The surface this nanobody covers on a PIN domain-containing protein from the Microgenomates group is mostly helical, with a little loop alongside, and mixes nonpolar and charged side chains. All the structures and binding effects described here came from computer prediction, not from measurement.

Target sequence: MKVFLLDSDILMDFFKKKSFAERLLAELYKKGKLATSILSVSELCSGWNKEQTKFFVPLLFDLVDIYFIDKKIAQLAGKFRFEFKKKGINLPVIDTLIASTAIQNKLTLVTRNIKDYPMKELKIYKIPEV

Starting nanobody: EVQLQASGGGLVQAGGSLRLSCAASGRTSGLKTFAWFRQAPGKEREFVTAILWSSGNTSYTDSVKGRFTISRDNAKNTVYLEMNSLKPEDTAVYYCATAKFAFFPSPDAGDLIDYWGQGTQVTVSS

Residues are numbered sequentially along each chain, not by an antibody scheme. The starting nanobody, which could not be placed confidently on the target, was the initial working design.

## Variant 1: Ser106, Ala109 and Leu112

In the binder's CDR3 loop, Ser106 went to Tyr, Ala109 to Gly and Leu112 to Tyr. None had known contacts. Predicted affinity after these substitutions was reduced. The binder's position remained uncertain, leaving no structural explanation.

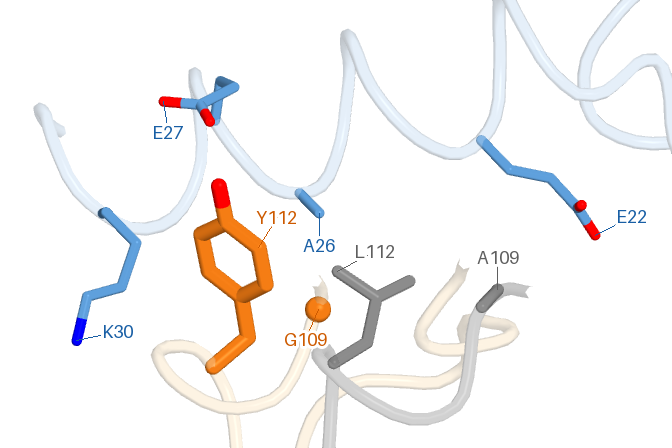
Leu112 to Tyr and Ala109 to Gly near target Glu22, Ala26, Glu27 and Lys30, with old side chains gray, new ones orange and target residues blue. Here and below, any dashes link polar atoms that lie close in one sampled model; a bond that most other predictions lack is treated as absent in the text.

## Variant 2: Lys32 and Ala102

Next came Lys32 to Asp in CDR1 and Ala102 to His in CDR3, again without known contacts. Modelled recognition of the target was poorer than in the working design. No reliable pose emerged to show why.

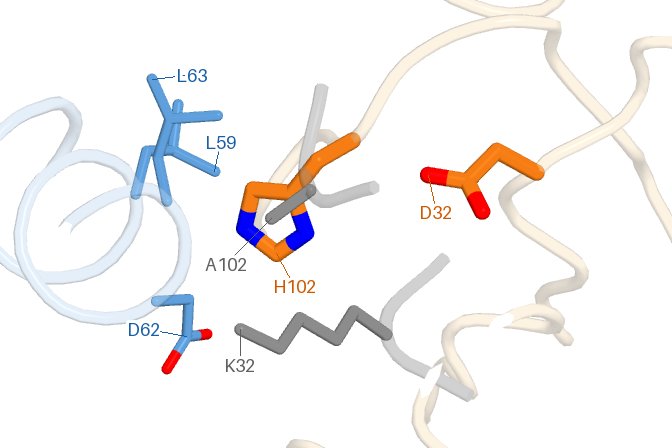
Ala102 to His and Lys32 to Asp, with target Leu59, Asp62 and Leu63.

## Variant 3: Ala109 and Gly110

Two CDR3 neighbours with no established contacts changed, Ala109 to Ser and Gly110 to Met. Predicted affinity went up, and this became the working design. The binder now settled on the target, with Ser109 grazing target Glu22 and Met110 making no consistent contact. Replacing a flexible glycine may have steadied the loop, but neither substitution was tested alone.

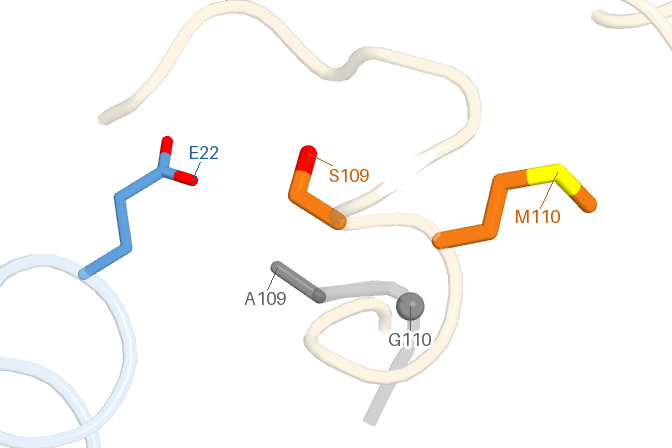
Ala109 to Ser and Gly110 to Met, with target Glu22.

## Variant 4: Thr58

In CDR2, Thr58, which had no lasting contact with the target, went to Ala. The computed affinity exceeded that of the working design, and the substitution was kept. Ala58 only brushed target Phe55, too little to explain the gain.

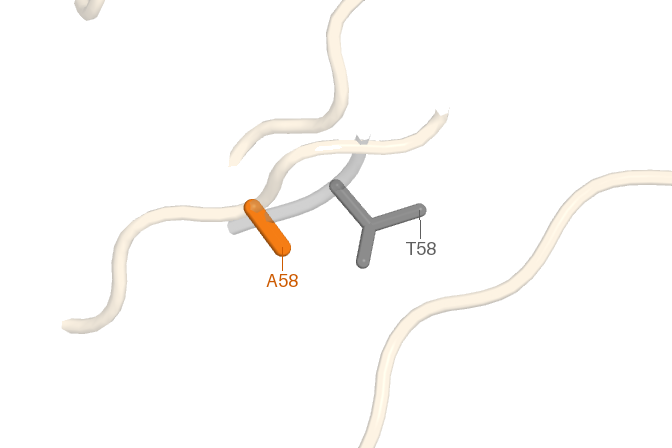
Thr58 to Ala, with no target residue close enough to draw.

## Variant 5: Lys100, Phe101 and Leu112

This CDR3 variant combined Lys100 to Arg, Phe101 to Arg and Leu112 to Gln. Lys100 had a backbone hydrogen bond with target Tyr29. Phe101 lay against target Phe14, Leu25, Ala26, Tyr29 and Leu63, and Leu112 against target Glu22 and Ala26.

Predicted affinity was sharply reduced, and the pose became uncertain. Putting a charge into Phe101's nonpolar surroundings is a plausible cause, though the other substitutions may have contributed.

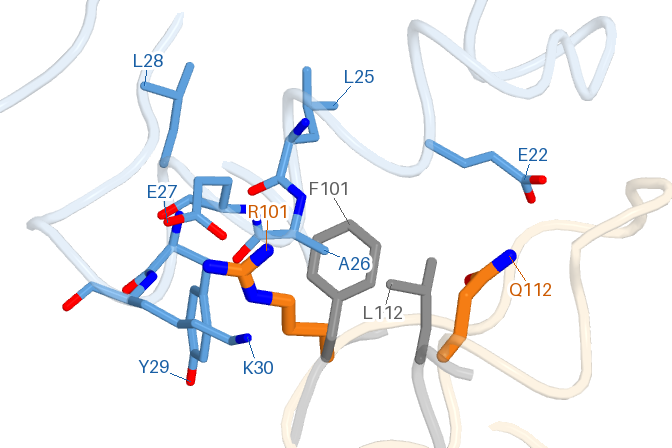
Phe101 to Arg and Leu112 to Gln laid onto the earlier pose, with target Glu22 and Leu25 through Lys30.

## Variant 6: Ala58 and Ser59

The binder's Ala58 and Ser59, both just touching target Phe55, went to Ile and Lys respectively. Modelled recognition was far poorer than in the working design, with no dependable pose. The larger side chains may have crowded this part of CDR2.

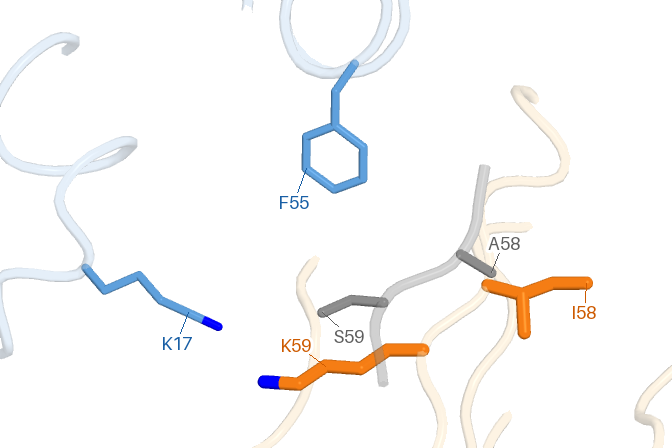
Ser59 to Lys and Ala58 to Ile, with target Lys17 and Phe55.

## Variant 7: Asp108 and Leu112

Asp108 to Ser was paired with Leu112 to Val. Asp108 had a backbone hydrogen bond with target Arg23, while Leu112 rested on target Glu22 and Ala26. Predicted affinity went down. Ser108 hydrogen-bonded to Glu22 instead, and the shorter Val112 packed only on Ala26. The new bond apparently did not repay those losses.

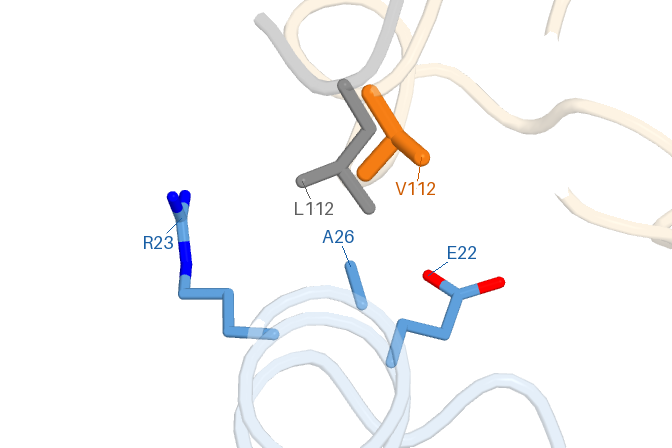
Leu112 to Val, with target Glu22, Arg23 and Ala26.

## Variant 8: Ala102

Ala102, in faint contact with target Phe14, Leu59, Asp62 and Leu63, went to Pro. The computed affinity far exceeded that of the working design, which this variant replaced. Pro102 packed against target Tyr29, Asp62 and Leu63, although binder Lys100 lost its backbone bond with Tyr29. Proline's compact ring probably filled the space while stiffening CDR3.

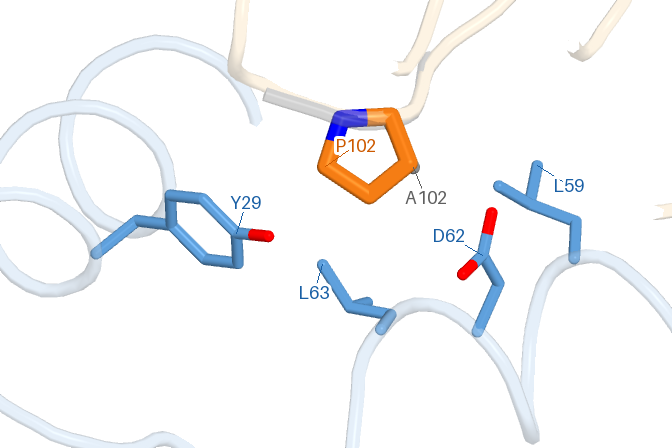
Ala102 to Pro, with target Tyr29, Leu59, Asp62 and Leu63.

## Variant 9: Pro102

Pro102, seated against target Tyr29, Asp62 and Leu63, then went to Tyr. Predicted affinity was greatly reduced. Tyr102 kept those partners and added target Leu59, while binder Phe101 reached target Leu34 and binder Ser109 bonded to target Glu22. However, binder Phe104 lost its backbone hydrogen bond with target Lys17. Loop shape seemed to matter more than extra contact.

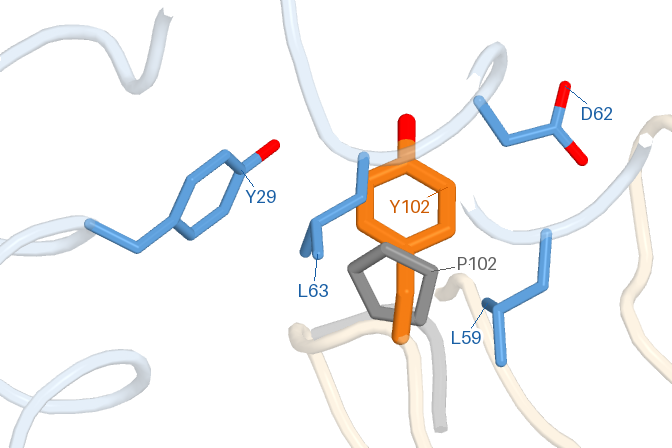
Pro102 to Tyr, with target Tyr29, Leu59, Asp62 and Leu63.

## Variant 10: Lys100, Pro102 and Ser109

Here Lys100 went to Val, Pro102 to Met and Ser109 to Tyr. Besides Pro102's packing, the old residues offered light contacts: Lys100 with target Tyr29, and Ser109 with target Glu22 and Arg23. Modelled recognition was much poorer than in the working design.

Val100 packed on target Tyr29 and Lys30, and Tyr109 on target Ser19, Glu22 and Arg23, but Met102 merely skimmed Glu22. Binder Phe103 and Phe104 found new partners, while bonds to target Lys17 and Phe55 and packing on target Leu59 disappeared. The interface had rearranged, possibly for lack of the proline.

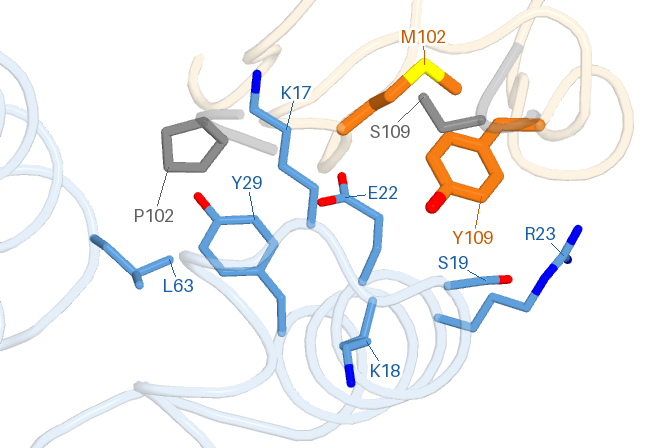
Ser109 to Tyr and Pro102 to Met, with target residues including Ser19, Glu22, Arg23 and Tyr29.

## Variant 11: Asn57

In CDR2, Asn57, hydrogen-bonded to the backbone of target Phe55, went to Thr. Predicted affinity stayed about the same, and the working design was retained. Thr57 packed on target Phe55 and Pro58, and binder Ser59 settled against Phe55. Packing seemingly compensated for the lost bond.

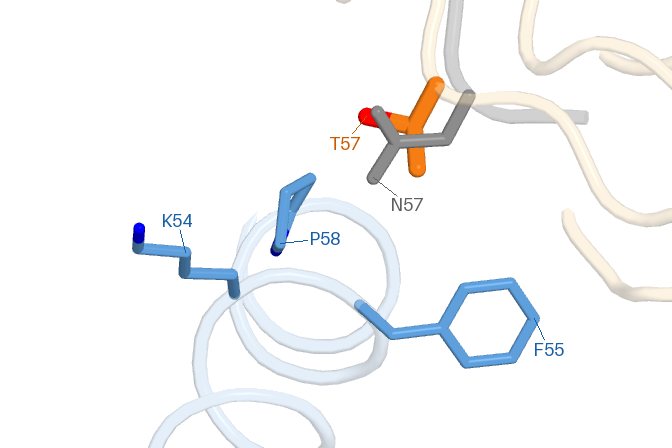
Asn57 to Thr, with target Lys54, Phe55 and Pro58.

## Variant 12: Phe103

Phe103, which leaned on target Phe14, went to Tyr. The computed affinity roughly equalled that of the working design, so the substitution was not adopted. Tyr103 kept the contact, suggesting that the aromatic ring did the work and the hydroxyl was simply tolerated.

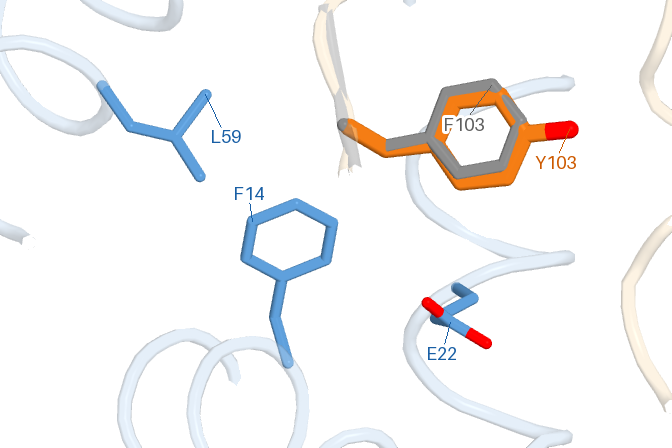
Phe103 to Tyr, with target Phe14, Glu22 and Leu59.

## Variant 13: Ser55

The binder's Ser55, a CDR2 residue grazing target Pro58, went to Leu. Predicted affinity was reduced. Leu55 packed on target Pro58 and Asp62, but binder Pro102 lost its packing on Asp62 and binder Asn57 its hydrogen bond. The added bulk probably displaced useful neighbours.

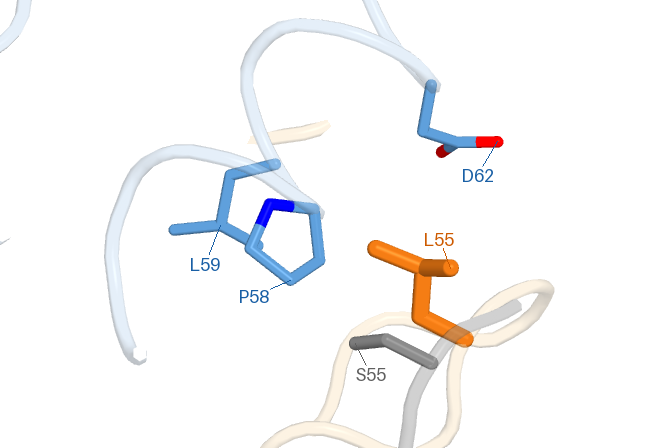
Ser55 to Leu, with target Pro58, Leu59 and Asp62.

## Variant 14: Ala58, Ser109 and Asp111

Two reversions, Ala58 to Thr and Ser109 to Ala, accompanied Asp111 to Glu. Ala58 had brushed target Phe55, Ser109 had brushed target Glu22 and Arg23, and Asp111 had formed a salt bridge with Arg23. Modelled recognition was far poorer than in the working design.

Glu111 kept the bridge, Thr58 still grazed Phe55, Ala109 lost contact, and binder Ser106 bonded to Glu22. These modest shifts do not explain the drop, though undoing earlier substitutions may have contributed.

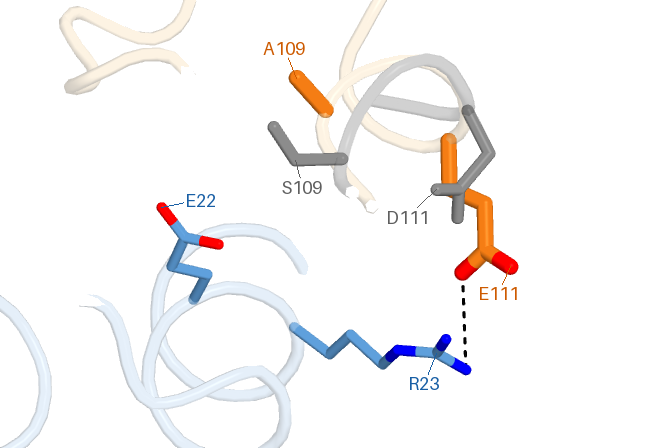
Asp111 to Glu and Ser109 to Ala, with target Glu22 and Arg23.

## Variant 15: Phe103

Phe103, the partner of target Phe14, went to Pro. Predicted affinity went down steeply, and the binder could no longer be placed confidently. Unlike tyrosine, proline removed the aromatic ring, and it may also have bent the loop unfavorably.

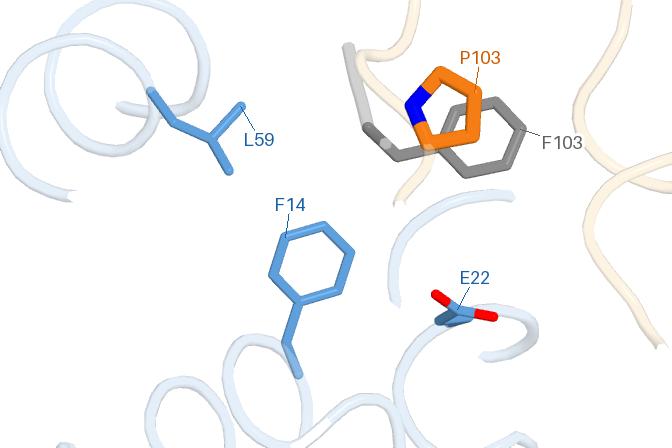
Phe103 to Pro, with target Phe14, Glu22 and Leu59.

## Variant 16: Asn57, Pro105 and Asp108

Asn57 went to Asp, Pro105 to Gly and Asp108 to Leu. Asn57 had bonded to target Phe55, Pro105 had grazed target Lys17, and Asp108 had bonded to target Arg23. The computed affinity trailed far behind that of the working design.

Asp57 now skimmed Lys17, Gly105 skimmed Lys17 and target Glu22, and Leu108 had no stable partner. Binder Phe103 and Phe104 gained packing, but binder Leu52 lost its hold on target Leu59, and Pro102 on target Tyr29 and Asp62. Lost bonds and a looser loop may have let the binder slide.

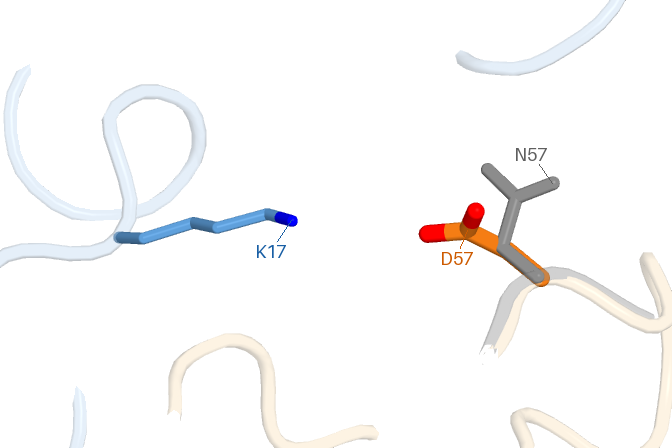
Asn57 to Asp near target Lys17, with the old binder laid onto the new pose.

## Variant 17: Phe34 and Asn57

The binder's Phe34, a CDR1 residue without consistent target contact, went to Ala, alongside Asn57 to Thr at the hydrogen bond to target Phe55. Predicted affinity was essentially unchanged, and neither substitution was kept. Thr57 and binder Ser59 again packed on Phe55. Ala34 stayed clear of the target, which may explain why it was tolerated.

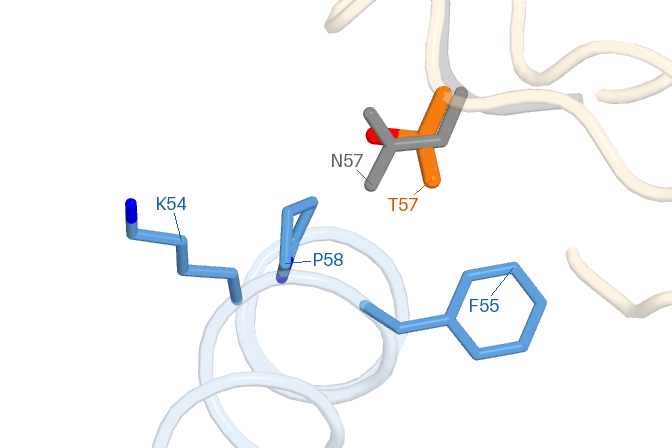
Asn57 to Thr, shown with target Lys54, Phe55 and Pro58.

## Variant 18: Asn57, Lys100 and Pro107

Asn57 to Thr was combined with Lys100 to Tyr and Pro107 to Asp. Asn57 had bonded to target Phe55, Lys100 had brushed target Tyr29, and Pro107 had no regular partner. Modelled recognition improved over the working design, and all three were kept.

Thr57 and binder Ser59 packed on Phe55, Tyr100 only grazed Tyr29, and Asp107 made no steady contact. Thr57 alone had been neutral, hinting at a role for the CDR3 substitutions, but the contacts do not reveal one.

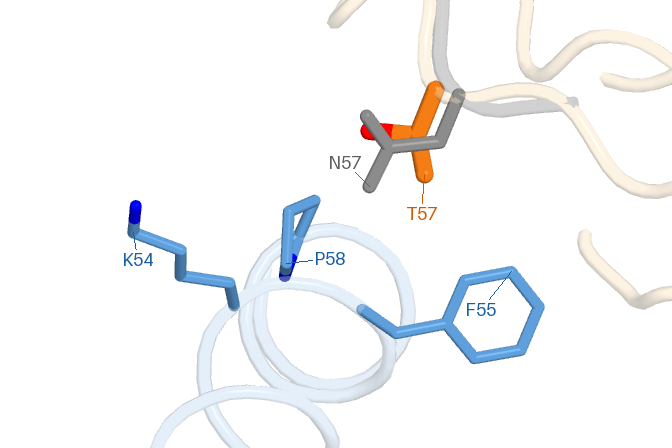
Asn57 to Thr beside target Lys54, Phe55 and Pro58.

## What the target wants

Variant 18 was the best design overall, with a confidently modelled interface and far higher predicted affinity than the start. It carried the new residues Thr57, Ala58, Tyr100, Pro102, Asp107, Ser109 and Met110.

Final nanobody: EVQLQASGGGLVQAGGSLRLSCAASGRTSGLKTFAWFRQAPGKEREFVTAILWSSGTASYTDSVKGRFTISRDNAKNTVYLEMNSLKPEDTAVYYCATAYFPFFPSDDSMDLIDYWGQGTQVTVSS

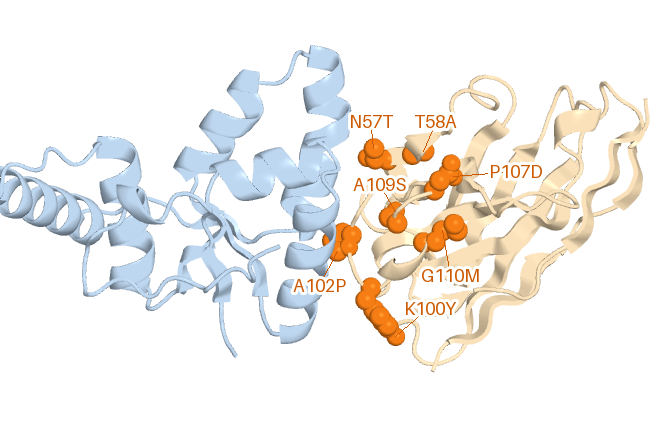
The final complex, with the target pale blue, the binder pale orange and substituted side chains as orange spheres.

The predictions favor a nonpolar CDR3 centre. Binder Phe101 covers target Phe14, Leu25, Ala26, Tyr29 and Leu63, and a compact, rigid Pro102 meets target Tyr29, Asp62 and Leu63. An aromatic ring at binder position 103, Phe or Tyr, suits target Phe14. Binder Phe104 packs on target Phe55 and Leu59, with a backbone bond to target Lys17.

Around that centre, the models favor binder Asp108 and Asp111 facing target Arg23, and binder Leu112 on target Glu22 and Ala26. In CDR2, they favor Leu52 on target Leu59, and modest side chains near target Phe55: Thr or Asn at 57, Ala at 58 and Ser at 59.

Best avoided are bulk at binder positions 55 and 102, proline at 103 and, on the weaker evidence of combined substitutions, charge at 101 or large residues at 58 and 59. Extra contacts did not help predicted binding when they came at the expense of established ones.